# Swapping Side Chains on a RelE/ParE-Family Toxin: A Nanobody Interface, Variant by Variant

The target was a type II toxin-antitoxin system RelE/ParE family toxin from Chitinophagaceae, and the binder was a nanobody. Residues are numbered sequentially along each chain shown.

Target sequence: MEKEIVWTKQAEADFWDIVTYLKECWPPEVLTRFEKALLVKTQLLQKQPSIGFKSHKHSRFRKTFVTKYYAIIYTVKKEQLVILRVVHVRMK

Starting binder sequence: QVQLQESGGGLVQPGGSLRLSCAASGDISSFDGMGWYRQSPGKQRELVATIHRAGIIIHVYSVKGRFTISRENAKNAWYLQMNSLKPEDTGVYYCHARDRRNRESWGQGTQVTVSS

Predicted structure:
Amino acid sequence: MEKEIVWTKQAEADFWDIVTYLKECWPPEVLTRFEKALLVKTQLLQKQPSIGFKSHKHSRFRKTFVTKYYAIIYTVKKEQLVILRVVHVRMK
Amino acid sequence: QVQLQESGGGLVQPGGSLRLSCAASGDISSFDGMGWYRQSPGKQRELVATIHRAGIIIHVYSVKGRFTISRENAKNAWYLQMNSLKPEDTGVYYCHARDRRNRESWGQGTQVTVSS
Repeated sequence: MEKEIVWTKQAEADFWDIVTYLKECWPPEVLTRFEKALLVKTQLLQKQPSIGFKSHKHSRFRKTFVTKYYAIIYTVKKEQLVILRVVHVRMK
Repeated sequence: QVQLQESGGGLVQPGGSLRLSCAASGDISSFDGMGWYRQSPGKQRELVATIHRAGIIIHVYSVKGRFTISRENAKNAWYLQMNSLKPEDTGVYYCHARDRRNRESWGQGTQVTVSS
């Protein structure tokens, strides 16, 4: 059964900050790639909430990549998947 | 600069449904975000839902699948379908838009009252 996706206020702020940053500092293709990847990932998380990595230390949280530069931090509740943050990640 | 007009509010019994509409004066394909906020009596205005132009839907407030946001670019409009309404959903509902530069526009609000 699919989970309802819910965003924290911080996660919403993270999203709009990233959109603004990518519009200002990068070619349009970079923003488009992020937007498409985020949409696809959130749709996948509704169906498969367990695909993210657990933190090995303190984790009720999971992390999954949107692109190689960004990740979603989230937690899974009985009826909901809660997006806690959208964060920039260090490249490897 | 862009004008937004809500419609579809009113009085409804608990368990009922309403569909709110927001009509924009300009082409909504230029908006980054199109959404709905509400202000309940005695509370601050809060986000209900927003849709990003790429189709990403953001719900900051959990409505447990009762509310659905959608848009029609051809009609320069977006909507909030509200099902299984409860008295705690009572409030003034505002449509909201973000343009490509994150500038915000607000409608004047439409009253939704859920009461026996």

Every structure and every binding outcome described here was computed; none was measured at the bench.

## The site

The binder faced two target helices and an edge strand. Phe15, Trp16, Leu38 and Leu39 gave the site its greasy surface, with Trp7 from the strand beside them. Charged residues surrounded it: Glu12, Lys23 and Glu35 on the helices, Glu4 on the strand.

In the starting model, CDR2 did most of the work. Binder Ile56 and Ile58 lay against the greasy surface, His52 and Arg53 met target Glu35, and the backbone of His59 paired with that of target Trp7. From CDR1, Asp32 formed a salt bridge with target Lys23. From CDR3, Arg98 lay against target Trp16.

Each variant below was built on the current lead, meaning the best design up to that point.

## p.Gly33Glu

Gly33, in CDR1, sat beside target Trp16 with only slight contact. The swap replaced a residue that has no side chain with a longer, negatively charged one.

The variant ranked far lower than the starting design, which remained the current lead. The model gave no dependable placement for Glu33, so there were no new contacts to read. A likely reason is size: glycine left little room for a side chain next to the large Trp16 ring.

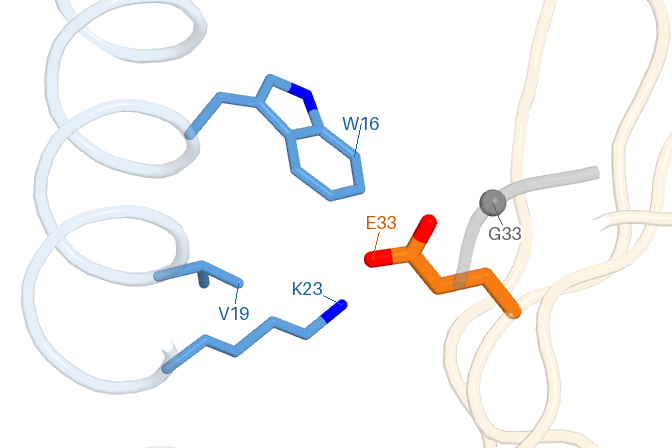
Binder p.Gly33Glu near target Trp16, Val19 and Lys23, with the old side chain in gray, the new one in orange and target residues in blue. The close-ups each come from a single predicted structure, whose polar contacts are dashed; the text follows the consensus of the predictions, so the two can differ.

## p.His52Gly

His52, in CDR2, touched target Phe15, Trp16 and Glu35, and also hydrogen-bonded to Glu35. Glycine removed the whole side chain.

This variant came out ahead in the prediction and became the current lead. Gly52 itself had no lasting contact with the target, but its neighbours moved. Binder Asp32 left Trp16 and settled against Val19 and Lys23, keeping its salt bridge to Lys23. Ile56 gained Trp7 and lost Glu35, while Val60 lost Glu12. Perhaps removing the bulky ring let the surrounding loops settle better, which would outweigh the lost hydrogen bond.

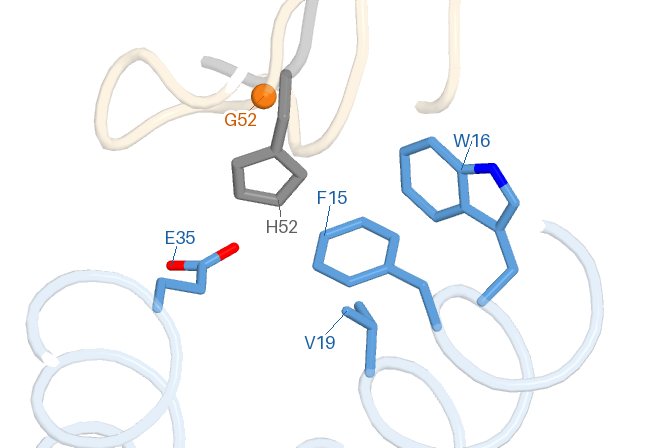
Binder p.His52Gly near target Phe15, Trp16, Val19 and Glu35.

## p.Asp32Glu, p.Gly55Ala and p.His59Tyr

Asp32 now touched target Val19 and Lys23, with its salt bridge to Lys23 intact and the like charge of Glu35 nearby. Gly55, in CDR2, just reached Leu39. His59 lay against Glu4, its side chain hydrogen-bonded to the backbone of Ile5, and its backbone paired with Trp7.

Together the three swaps were predicted to be severely damaging, and the current lead stood. No trustworthy pose emerged. Glu32 kept the negative charge, so charge loss cannot be the cause; all three new side chains were larger, and crowding is a possible reason. The swaps were not separated.

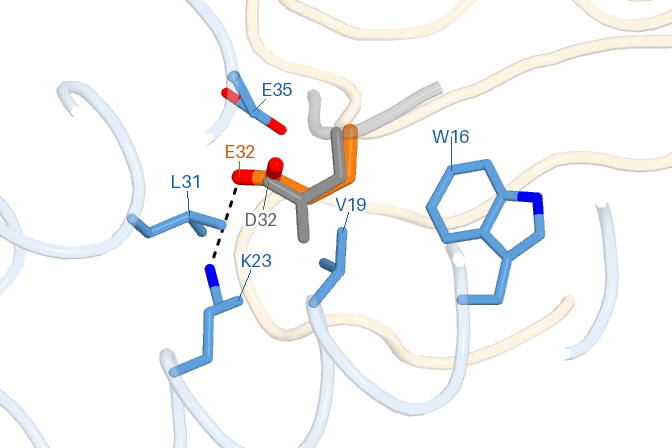
Binder p.Asp32Glu near target Trp16, Val19, Lys23, Leu31 and Glu35.

## p.Gly33Trp, p.Ile56Phe and p.Ile57Pro

Gly33 still only grazed target Trp16. Ile56 was buried among Trp7, Phe15, Leu38 and Leu39, while neighbouring Ile57 made slight contact with Trp7.

The modelled interaction became far weaker, so the current lead was kept. The new residues had no reliable placement. Tryptophan and phenylalanine added bulk, and proline restricts the backbone; any of these could have upset the fit, and the variant cannot say which did.

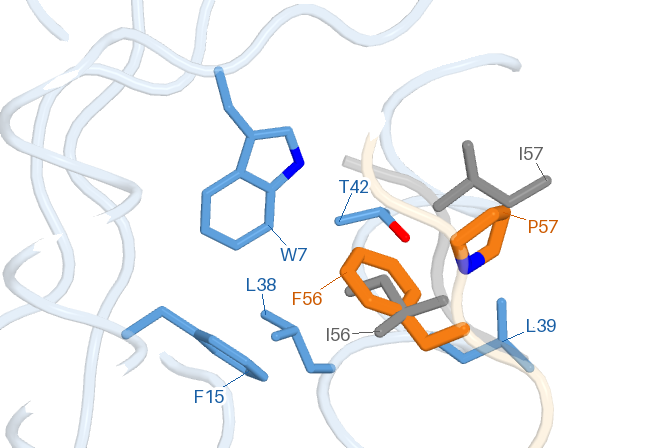
Binder p.Ile56Phe and p.Ile57Pro near target Trp7, Phe15, Leu38, Leu39 and Thr42.

## p.Asp32Asn

Here Asp32 was changed alone. It contacted target Val19 and Lys23 and held the salt bridge to Lys23, with Glu35 close by. Asparagine is nearly the same size but carries no charge.

The variant scored far below the current lead, which did not change. Asn32 was not placed with any confidence. Because size was almost constant, the likeliest reason is the lost charge: asparagine cannot form a salt bridge with Lys23. Relief from the like charge of Glu35 evidently did not make up for it in the prediction.

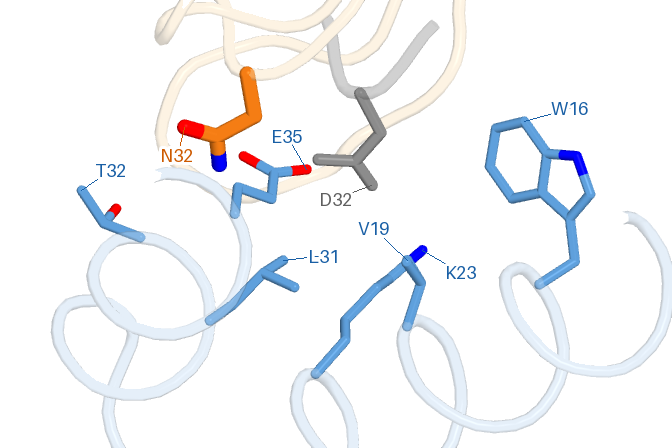
Binder p.Asp32Asn near target Trp16, Val19, Lys23, Leu31, Thr32 and Glu35.

## p.Gly55Met, p.His59Val and p.Arg98Ile

Gly55 touched target Leu39 lightly. His59 had its contact with Glu4, its side-chain hydrogen bond to the Ile5 backbone and its backbone pairing with Trp7. Arg98, in CDR3, lay across Trp16.

This combination ranked far lower, and the current lead carried on. The computed pose was too uncertain to show what the new residues touched. Isoleucine is shorter than arginine and uncharged, so it may have covered Trp16 less well, but blame cannot be divided among the three.

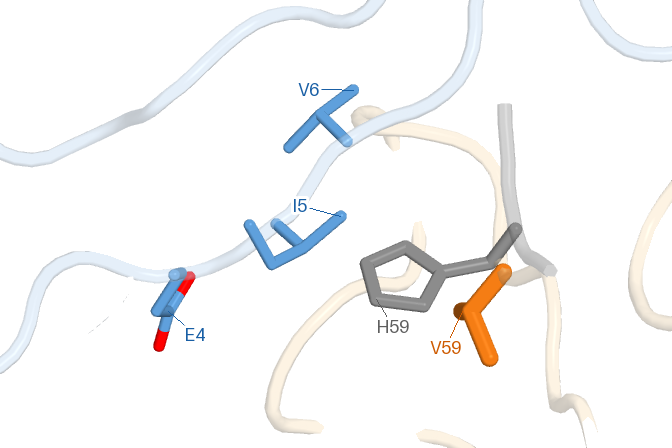
Binder p.His59Val near target Glu4, Ile5 and Val6.

## p.Gly33Ala, p.Ile56Thr and p.Ile58Met

Gly33 was at the edge of target Trp16. Ile56 filled the greasy patch of Trp7, Phe15, Leu38 and Leu39. Ile58 touched Trp7, Glu12 and Phe15.

Far behind in the prediction, the variant left the current lead in place. Nothing dependable could be read from its contacts. Threonine brings a polar hydroxyl to a hydrophobic patch, a plausible contributor, though the other two swaps were never tested apart from it.

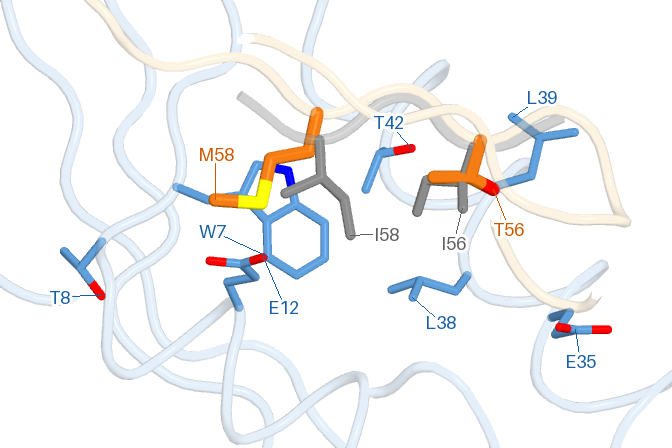
Binder p.Ile56Thr and p.Ile58Met, laid onto the earlier design's pose, near target Trp7, Thr8, Glu12, Glu35, Leu38, Leu39 and Thr42.

## p.Gly55Phe, p.His59Leu and p.Arg98Lys

The same three positions came up again: Gly55 near target Leu39, His59 at Glu4, Ile5 and Trp7, and Arg98 against Trp16.

The prediction was again heavily unfavorable, and the current lead held. The model offered no firm pose. Lysine preserved the positive charge at 98, so losing that charge cannot explain this result. Phenylalanine's bulk in place of glycine is one possible cause among the three.

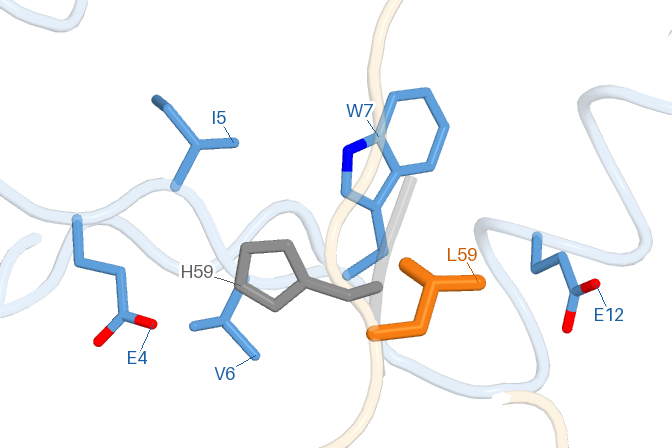
Binder p.His59Leu, laid onto the earlier design's pose, near target Glu4, Ile5, Val6, Trp7 and Glu12.

## p.Ala54Val, p.Ile56Glu and p.Ile58Val

Ala54, in CDR2, rested against target Glu35. Ile56 was surrounded by Trp7, Phe15, Leu38 and Leu39, and Ile58 by Trp7, Glu12 and Phe15.

The variant was predicted to bind much more weakly, so it was not carried forward. Its new contacts could not be assigned. Glutamate would bring a negative charge into a hydrophobic patch, which probably hurt, although the two valines may also have played a part.

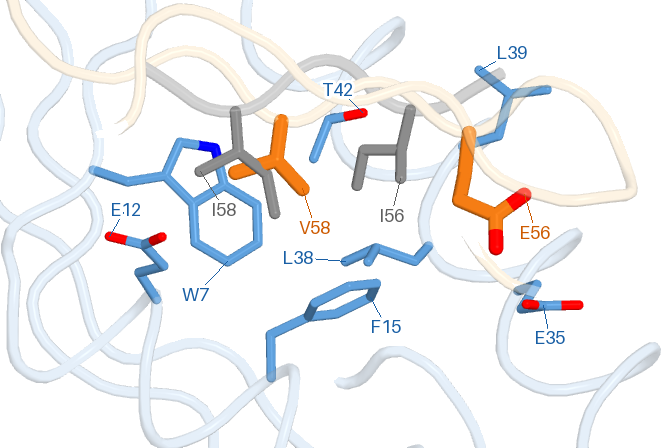
Binder p.Ile56Glu and p.Ile58Val near target Trp7, Glu12, Phe15, Glu35, Leu38, Leu39 and Thr42.

## p.Gly33Tyr, p.Ile56Val and p.Arg100Trp

Gly33 grazed target Trp16, and Ile56 occupied the greasy patch. Arg100, in CDR3, hydrogen-bonded to Lys23 through its backbone.

The variant scored far below the current lead, which was retained. This time there were contacts to inspect. Tyr33 reached Trp16, Val19 and Glu35 and hydrogen-bonded to Glu35, and the backbone of Arg45 gained a hydrogen bond to Lys9. Yet the whole binder shifted: Val56 held no lasting contact, Trp100 made only slight contact with Lys23, Asp32 lost Val19, Ala54 lost Glu35, and Ile58 lost Trp7. The new tyrosine contacts probably came at the expense of the CDR2 fit.

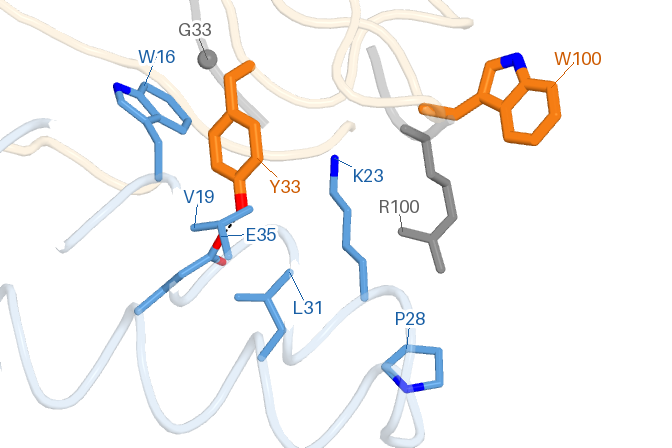
Binder p.Gly33Tyr and p.Arg100Trp near target Trp16, Val19, Lys23, Pro28, Leu31 and Glu35.

## p.Ile58Val, p.Arg100Trp and p.Asn102Trp

Ile58 touched target Trp7, Glu12 and Phe15. In CDR3, the backbone of Arg100 hydrogen-bonded to Lys23, and Asn102 also hydrogen-bonded to Lys23.

The modelled interaction was far weaker, and the current lead stayed put. The prediction lacked a credible pose. Two large tryptophans so close together in CDR3 may have been hard to fit, but the loss of Ile58 could have mattered too.

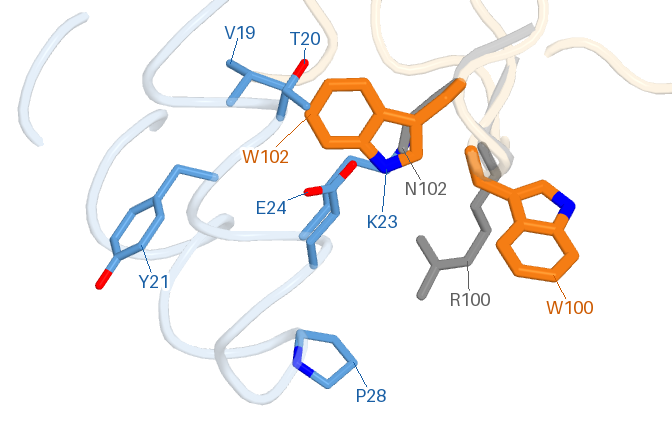
Binder p.Asn102Trp and p.Arg100Trp, laid onto the earlier design's pose, near target Val19, Thr20, Tyr21, Lys23, Glu24 and Pro28.

## p.Gly33Val, p.Gly55Asp and p.Arg98Leu

Gly33 was next to target Trp16, Gly55 next to Leu39, and Arg98 stretched against Trp16.

Once more the variant ranked far lower, leaving the current lead unchanged. No contacts could be trusted. Aspartate would put a charge beside the hydrophobic Leu39, a poor match that may have contributed alongside the other two swaps.

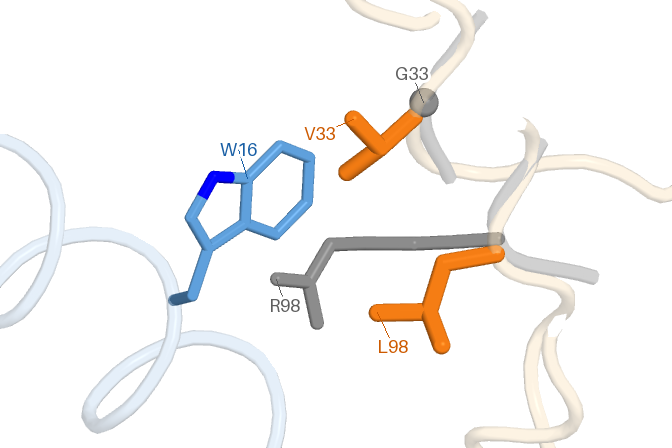
Binder p.Arg98Leu and p.Gly33Val, laid onto the earlier design's pose, near target Trp16.

## p.Thr50Ala, p.Ala54Leu and p.Asp99Tyr

Thr50, in CDR2, had slight contact with target Trp16. Ala54 touched Glu35. Asp99, in CDR3, hydrogen-bonded to Lys23 through its backbone.

The combination was predicted to be advantageous and became the current lead. Leu54 touched both Glu35 and Lys36, Ala50 still grazed Trp16, and Tyr99 kept the backbone bond to Lys23. Elsewhere, Arg53 added contact with Glu35, and Val60 regained Glu12. His59 lost its contact with Glu4 and its side-chain bond to Ile5, and Arg100 lost its backbone bond to Lys23. The larger leucine probably covered more of the helix, but the gain belongs to the three swaps together.

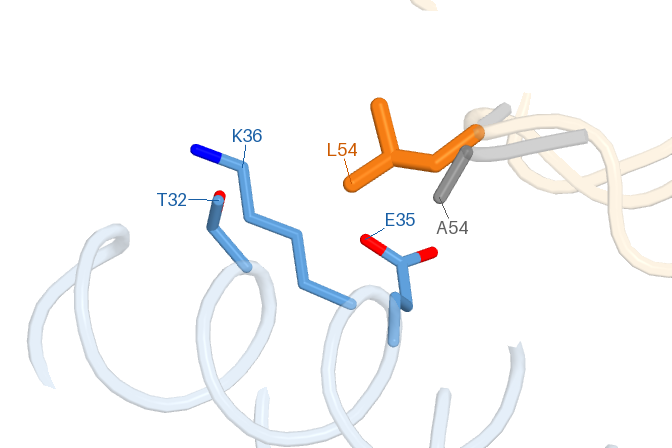
Binder p.Ala54Leu near target Thr32, Glu35 and Lys36.

## p.Tyr99Lys

Tyr99 met the target through its backbone hydrogen bond to Lys23. This swap exchanged an aromatic side chain for a long, positively charged one.

It was predicted to be tolerated, with a rank about level with the current lead, which was not replaced. Lys99 had no lasting contact, and even the backbone bond was gone. The side chain probably pointed away from the target, so its chemistry counted for little.

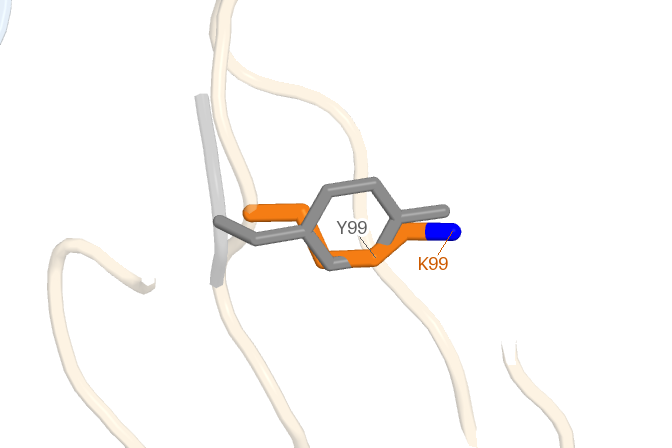
Binder p.Tyr99Lys, with no target residue close enough to be drawn.

## p.Leu54Ser, p.Ile56Phe and p.Arg98Thr

Leu54 lay against target Glu35 and Lys36, Ile56 against Trp7, Phe15, Leu38 and Leu39, and Arg98 against Trp16.

The variant came out far behind, and the current lead remained. It had no settled pose. Serine and threonine are both much smaller than the residues they replaced and would cover less of the target, a possible reason that leaves the share of Phe56 open.

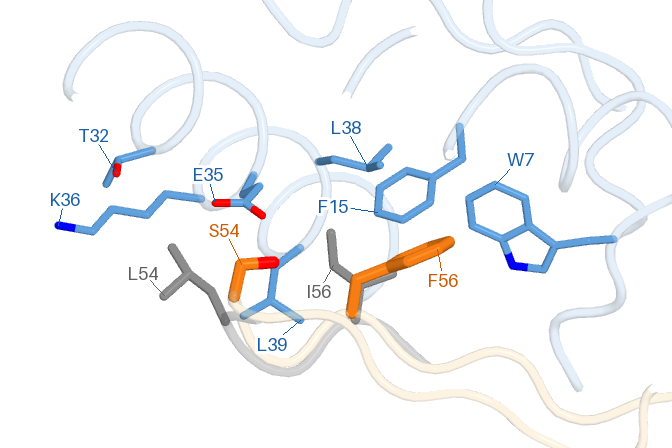
Binder p.Ile56Phe and p.Leu54Ser, laid onto the earlier design's pose, near target Trp7, Phe15, Thr32, Glu35, Lys36, Leu38 and Leu39.

## p.Gly55Trp

Gly55, just touching target Leu39, was swapped on its own for the largest natural side chain.

The prediction placed this variant far below the current lead, which was kept. Trp55 had no dependable position. With no other swap involved, the likeliest explanation is that the bulk did not fit there.

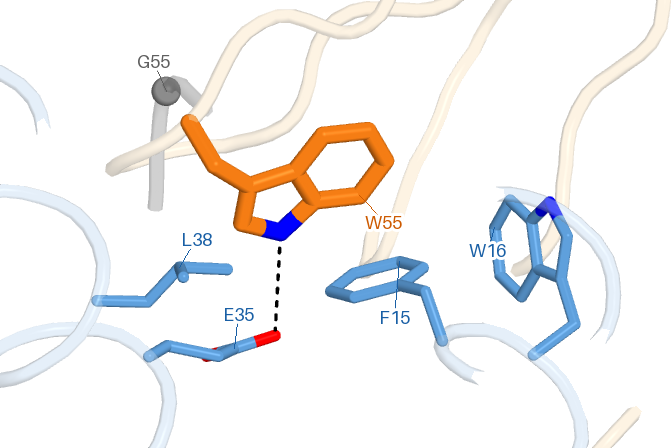
Binder p.Gly55Trp near target Phe15, Trp16, Glu35 and Leu38.

## The final design

The best design overall was the one that combined p.His52Gly with p.Thr50Ala, p.Ala54Leu and p.Asp99Tyr. It ranked far above the starting design in the prediction, and its modelled interface was confident.

Final binder sequence: QVQLQESGGGLVQPGGSLRLSCAASGDISSFDGMGWYRQSPGKQRELVAAIGRLGIIIHVYSVKGRFTISRENAKNAWYLQMNSLKPEDTGVYYCHARYRRNRESWGQGTQVTVSS

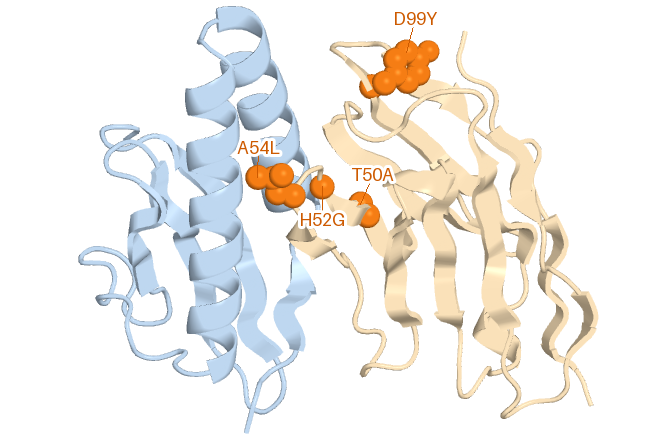
The whole final complex, with the target in pale blue, the binder in pale orange and the side chains that differ from the start as orange spheres.

## What this target wants from a binder

The predictions favor a negative charge at binder position 32, facing target Lys23. Asparagine alone was heavily penalized there; glutamate also failed, but only in company. They favor isoleucine at 56 and 58, against Trp7, Phe15 and the neighbouring leucines. Every replacement tried at either position fell far behind, always alongside other swaps, so the warning is strong but not isolated.

Glycine looks best at 33 and 55. Glutamate at 33 and tryptophan at 55 each failed alone, and no other residue tried at those positions did better in combination. Glycine at 52 also helped by itself, a reminder that a side chain with several contacts can still be worth removing.

Arginine at 98, lying on Trp16, was never improved upon, though it was never tested alone. Leucine at 54 suits the surface of Glu35 and Lys36, with credit shared. Position 99 appears permissive between tyrosine and lysine. At 59, the backbone pairing with Trp7 persisted in the final design while the side-chain contacts did not, so the pairing may matter more. What the predictions advise against is bulk beside the glycines, and polar or charged groups in the greasy patch.